# Nanobody designs against a phosphate transport regulator

The target was a phosphate transport regulator from Betaproteobacteria.

Target sequence: MTEPTRSIVFRVLDRIFPKAPDFHRLLTEQALQVVHTVTLLVQFMEQATPAVAKQIKADEHAADRLKIHNLHTLNEAFSTPFDREDIYRAIMDLDEVVNYCKSTVNEMDVLGVGPDPYTMEMARALQQGVKALATGFSVLAKQPALSAECADVGRKAERKVEKLYRKALAELFQGEDYLNMFKRREIYRHLSNAADRMAHCSNTLHDIVVKTC

Starting nanobody, numbered sequentially like the target: QVQLVETGGGLVQTGGSLRLSCKASGRTSSIYINGWFRQAPGKERDFVAKIRGVSGVTTYADSVKGRFTISRDNASNMVYLLMNNLKPEDTAVYYCAALVKLDEDGYLPEEYDYWGQGTQVTVSS

Modelled complex:
């Protein structure tokens, strides 16, 4: 193909068939927002302050804007670099992790429940998994095997949260303060749900690697 | 980091009572188990009592069961050991301790991560 022929042909095709949006970058940016929010959640569980709680609530607004932008971009995209349904699921799961972080902090405030060793260790495990997911999306295009390894880290982190959740419930129900039990059970459930969304996103990342390799 | 400071030790007659206090400060939300240990002269540090932070469940050494009561006030970050019907064999330095590791049961001194300075309890005949 000569330079003039190639230039003319590709310019016409670009006007008819626009280049796919960079969903690798968009999903990485969304995952990095999740890392920021979960990092704040860990800080909150180590030492709860109103300032950290306010930042987590503000992060939920930033995450919602990224979700809306990415969904709009997906809806208008003529083509996608990988399965459109996998992109959709990743966008939704990433946003839901942030939503559960906000719900956790909001309910701790409303119920008058402070952090405990279980909420702290569950948040730390969640942080480990979402950091791996962010790395996984960032290397997806160039290093798909490493991306799949990152997805496995995310699934392992969810299993750690579930083990902590069950241990926390078993200990919680040994006591006799039933109001404390119901309140803390709700908090543990939100963290477990956040981890479930993280694992779902990890499975989607792994599926993308399998489908594109 | 967690800091622990004991108070309330002293000299008491056989059959008497004392209440030990332990003030926790720092990252107190990390405390999984609060414990009391004691060390008699020439002896190792022995388990006395523990309380679990989430459930509030208490456990006692057999030698003190029915006489000692451990309690915790989460609002003030205070842990208490109420010692009733004291005996000369209760004479020891009493230590409060904090365990922040979720995998430990809290019976052994080496399981605990943070320790107070100790407070002397002397039970006279």

All structures and outcomes were computed, and none was tested experimentally.

## CDR1 and CDR2

Arg27Ser/Ile31Lys/Tyr32Ile was predicted to compromise binding severely relative to the starting baseline. In CDR1, Arg27 had formed a salt bridge with target Glu46, while Ile31 only grazed target Pro117. Tyr32 had packed against target Pro117 and Tyr118 and hydrogen-bonded to Tyr118 and Glu171. Isoleucine lacks both ring and hydroxyl, a plausible cost, but the variant could not be placed reliably and no edit was isolated.

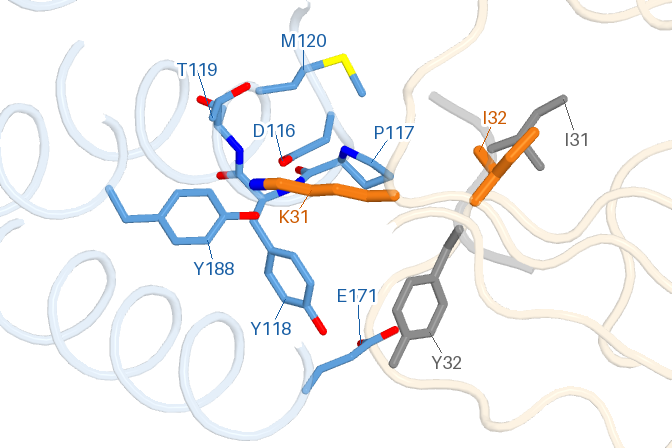
Tyr32Ile and Ile31Lys overlaid on the baseline pose, with old side chains gray, new ones orange, and target residues including Pro117, Tyr118 and Glu171 blue. The close-ups each come from a single predicted structure, whose polar contacts are dashed; the text follows the consensus of the predictions, so the two can differ.

The Arg27Glu/Ser55Gly design and the baseline were predicted to bind about equally. Glu27 made no persistent contact, and Gly55 in CDR2 gave up serine's packing on target Glu171. Binder Ser30 and Tyr32 also stopped packing on target Met120 and Pro117, respectively. The salt bridge to target Glu46 thus seemed dispensable, perhaps because Arg27 also lay near the like-charged target Arg124.

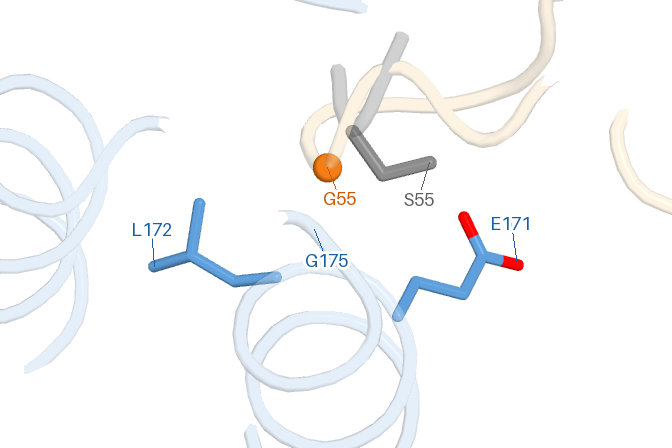
Ser55Gly beside target Glu171, Leu172 and Gly175.

## CDR3 and the neighboring loops

For predicted binding, Val57Leu/Leu102Val was detrimental. Val57 in CDR2 had rested on target Gln174. Leu102 in CDR3 had packed against target Tyr118 and Glu121, with a backbone hydrogen bond to target Lys167. The shorter valine may not reach that surface, although no dependable pose emerged and either edit could have been responsible.

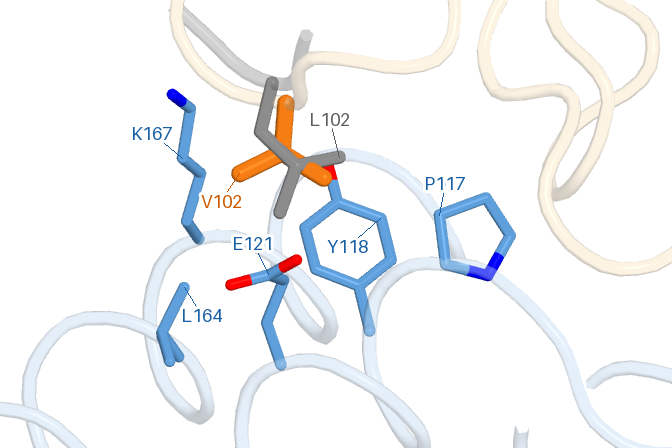
Leu102Val with target Pro117, Tyr118, Glu121 and Lys167.

In the predictions, Ser29Ala/Asp103Trp strengthened binding, and it became the baseline. Ala29 in CDR1 touched target Pro115 more lightly than serine had. In CDR3, the salt bridge from Asp103 to target Lys167 gave way to tryptophan packing on that lysine. An indole ring can cover lysine's hydrocarbon stem, which may outweigh an exposed ion pair, but the two edits were not separated.

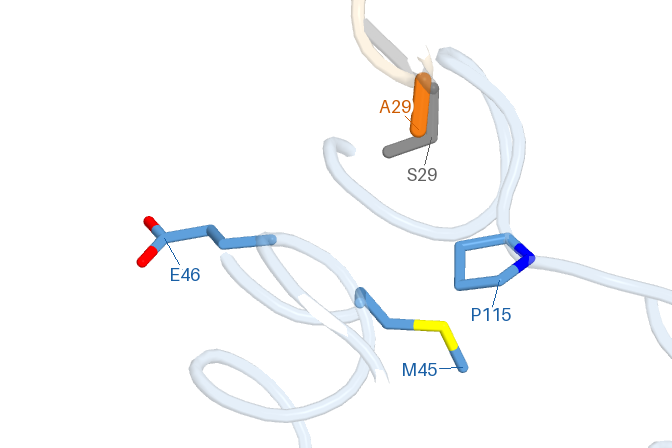
Ser29Ala near target Met45, Glu46 and Pro115.

Against this new baseline, Arg27Glu/Leu102Phe was predicted to bind far more weakly. No reliable pose was found. Arg27 had only brushed target Glu46, whereas Leu102 had packed on target Pro117, Tyr118 and Glu121. Since Arg27Glu had been tolerated in an earlier design, the bulkier phenylalanine was the likelier cause.

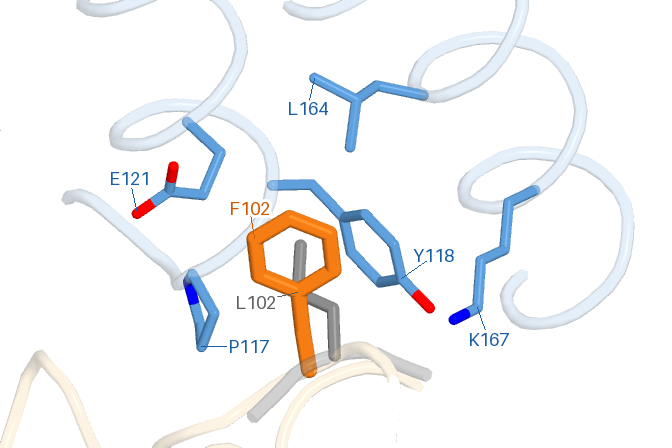
Leu102Phe among target Pro117, Tyr118, Glu121, Leu164 and Lys167.

As far as computed binding went, Arg27Asn was neutral, and it was not retained. Like arginine, asparagine made only glancing contact with target Glu46, and it also brushed target Met120. Elsewhere, binder Ser55 gained a hydrogen bond to target Glu171. Position 27 appeared to need no positive charge.

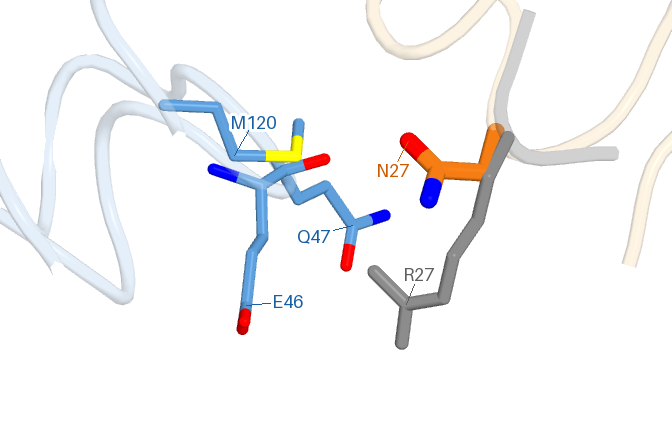
Arg27Asn near target Glu46, Gln47 and Met120.

## CDR2 around target Glu171

Val54Ser/Ser55His/Val57Tyr appeared to impair predicted binding greatly, and it yielded no trustworthy pose. Val54 had packed on target Asp116 and Tyr118, its backbone hydrogen-bonding to target Asn180. Ser55 had lain against target Glu171, and Val57 against target Gln174. Removing a nonpolar contact while introducing two rings may have spoiled the fit of this compact loop.

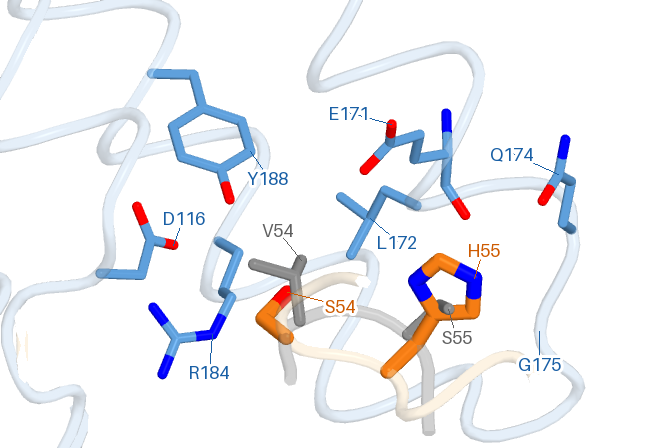
Val54Ser and Ser55His with target Asp116, Glu171, Leu172 and Gln174.

Compared with the baseline, Arg52Lys was predicted to bind more tightly and was carried forward. Lysine packed on target Glu171, as arginine had. Binder Ser55 added a hydrogen bond to that glutamate, while binder Tyr32 lost its packing on target Tyr118. The slimmer lysine may have left more room around Glu171 while preserving a complementary charge.

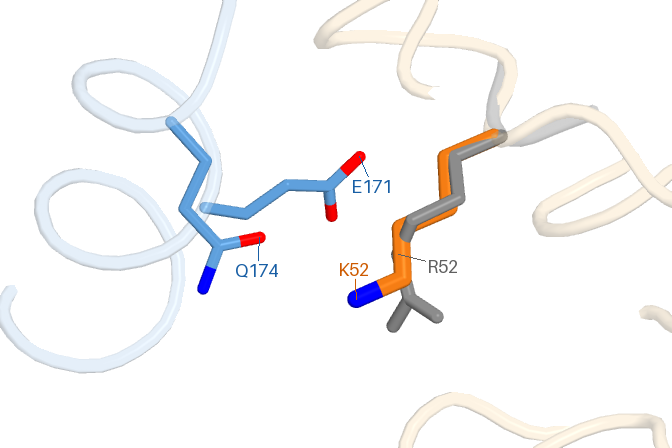
Arg52Lys beside target Glu171 and Gln174.

For modelled binding, Arg27Glu/Val57Ile/Leu102Phe was strongly detrimental. In the baseline, Arg27 paired with target Glu46, Val57 packed on target Gln174, and Leu102 sat against target Pro117, Tyr118 and Glu121. The variant had no credible pose to compare. It repeated an earlier unfavorable pair of edits, so it revealed little about Ile57.

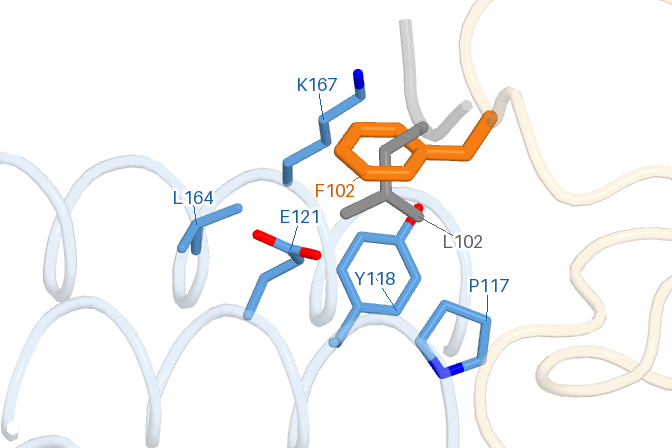
Leu102Phe facing target Pro117, Tyr118, Glu121 and Lys167.

## Positions outside the contact surface

In the computation, Val100Ile weakened binding and was set aside. Neither side chain at this CDR3 position contacted the target consistently, and binder Tyr32 regained its packing on target Tyr118. The contacts did not explain the decline.

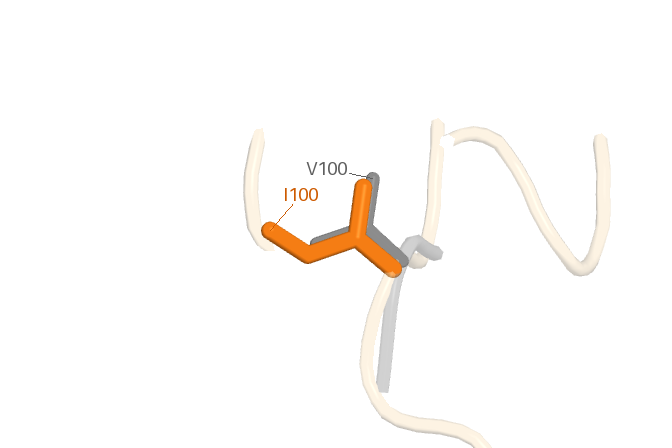
Val100Ile, with no target residue close enough to be drawn.

The Asn34Val design was predicted to bind about as well as the baseline, which stayed in place. Neither the polar amide nor its nonpolar replacement at this CDR1 position engaged the target steadily, consistent with the lack of effect.

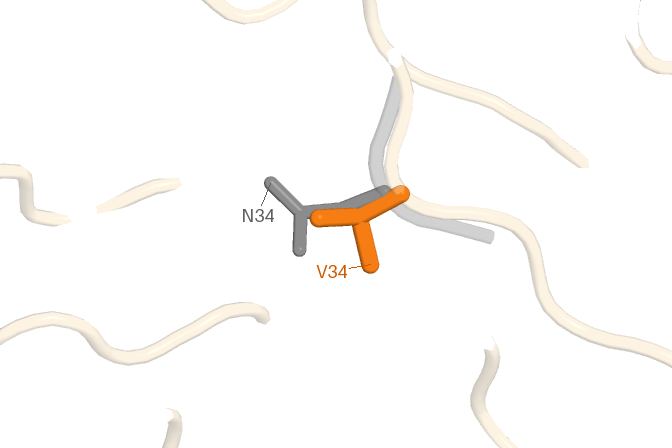
Asn34Val, with no target residue near enough to show.

As for predicted binding, Asn34Val/Gly53Pro/Val100Ile was beneficial, and all three edits entered the baseline. None of the new residues held a contact with the target, although Gly53 in CDR2 had grazed target Glu171. Framework Arg72 gained a salt bridge with target Asp177, and binder Val54 lost its packing on target Tyr118. Proline restricts the backbone and may have settled CDR2 in a favorable shape. The other two edits had not helped singly, but Gly53Pro was never tried alone, so the gain belonged to the combination.

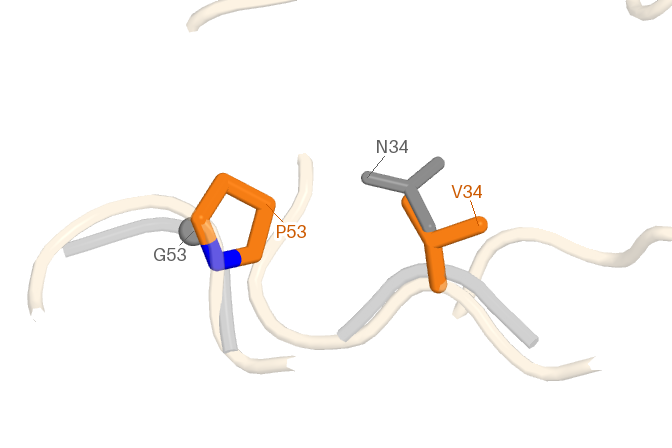
Gly53Pro and Asn34Val, with no target residue close enough to appear.

## The surface spanning target Pro117, Tyr118 and Glu171

Ala29Ser/Leu102Phe was predicted to reduce binding sharply. Ser29 kept the packing on target Pro115 and added a hydrogen bond to the backbone of target Met45. Phe102 retained leucine's packing partners and also reached target Leu164 and Lys167, while binder Val54 regained target Tyr118. However, the backbone hydrogen bond from position 102 to target Lys167 disappeared. The larger ring may have displaced CDR3, though reversing the earlier edit at position 29 could also have contributed.

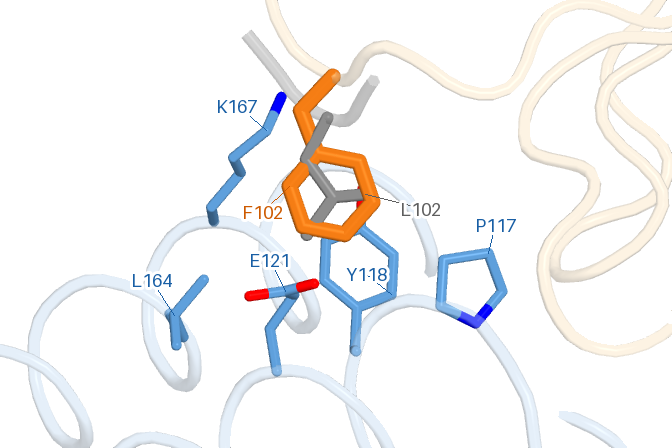
Leu102Phe with target Pro117, Tyr118, Glu121, Leu164 and Lys167.

Relative to the baseline, Arg27Lys/Ser30Trp/Tyr32Leu was expected to bind much less tightly. Lys27 lost arginine's faint contact with target Glu46, whereas Trp30 packed on that glutamate as well as on serine's partner, target Met120. Leu32 packed on target Pro117 and Tyr118 but could not make the hydrogen bond that Tyr32 now formed with target Lys167. The added packing may not have repaid that loss, or tryptophan may have crowded CDR1.

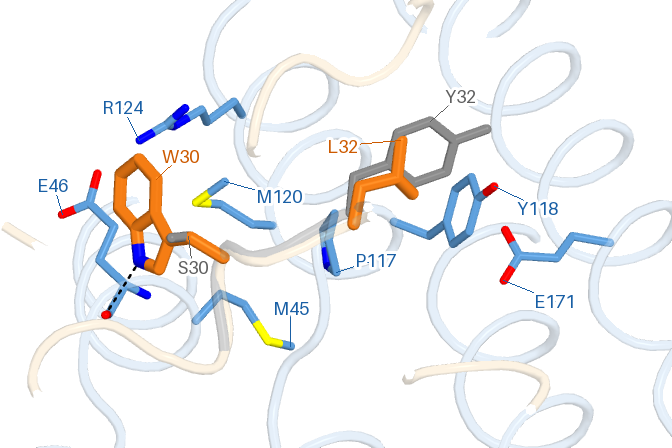
Tyr32Leu and Ser30Trp near target Glu46, Pro117, Tyr118 and Met120.

For computed binding, Lys52Asp was highly detrimental, and no convincing pose was obtained. Lys52 had packed on target Glu171. Aspartate shortened the side chain and would put a negative charge near that glutamate. Lost packing and repulsion were therefore likely causes, consistent with both arginine and lysine being accommodated here.

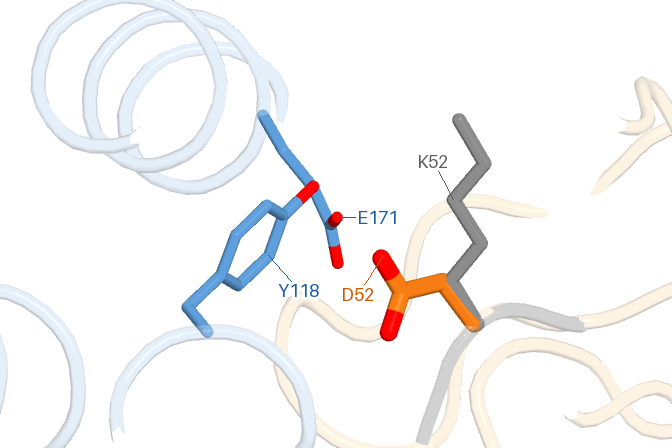
Lys52Asp overlaid on the baseline pose beside target Tyr118 and Glu171.

## What the predictions favor

The best design carried Ser29Ala/Asn34Val/Arg52Lys/Gly53Pro/Val100Ile/Asp103Trp. It had a confidently modelled interface and was predicted to bind far better than the starting nanobody.

Its sequence: QVQLVETGGGLVQTGGSLRLSCKASGRTASIYIVGWFRQAPGKERDFVAKIKPVSGVTTYADSVKGRFTISRDNASNMVYLLMNNLKPEDTAVYYCAALIKLWEDGYLPEEYDYWGQGTQVTVSS

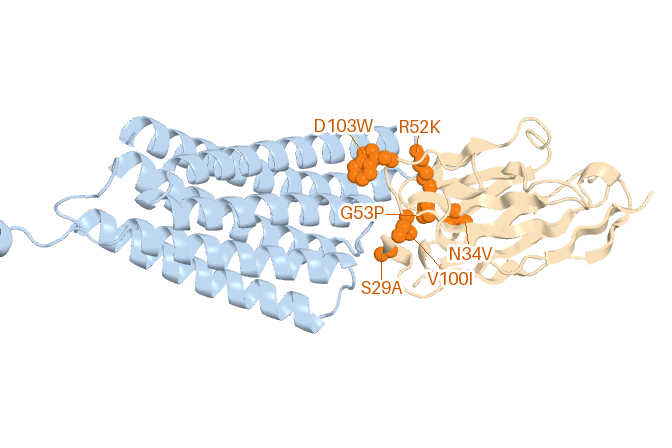
The whole final complex, with the target pale blue, the binder pale orange and side chains that differ from the start as orange spheres.

The predictions favored a compact CDR2 around target Glu171, with a positive side chain at binder position 52, preferably lysine. Ser55 hydrogen-bonded to that glutamate, although glycine was tolerated in one design. Small nonpolar valines at positions 54 and 57 met target Asp116 and Gln174, and framework Arg72 paired with target Asp177.

On the adjoining surface, the predictions favored leucine at binder position 102, packing on target Pro117, Tyr118 and Glu121 with its backbone bonded to target Lys167. They also favored tyrosine at position 32, which offered both a ring and a hydroxyl. Small residues at positions 29 and 30 rested on target Pro115 and Met120, while position 27 was permissive. Trp103 and Pro53 arrived in beneficial combinations, but neither held a steady contact in the final model.

The clearest thing to avoid was aspartate at position 52. Designs that resized Leu102, made position 32 aliphatic or put rings at positions 30, 55 or 57 were also disfavored, though these edits always came with others. Extra contacts alone did not ensure better predicted binding.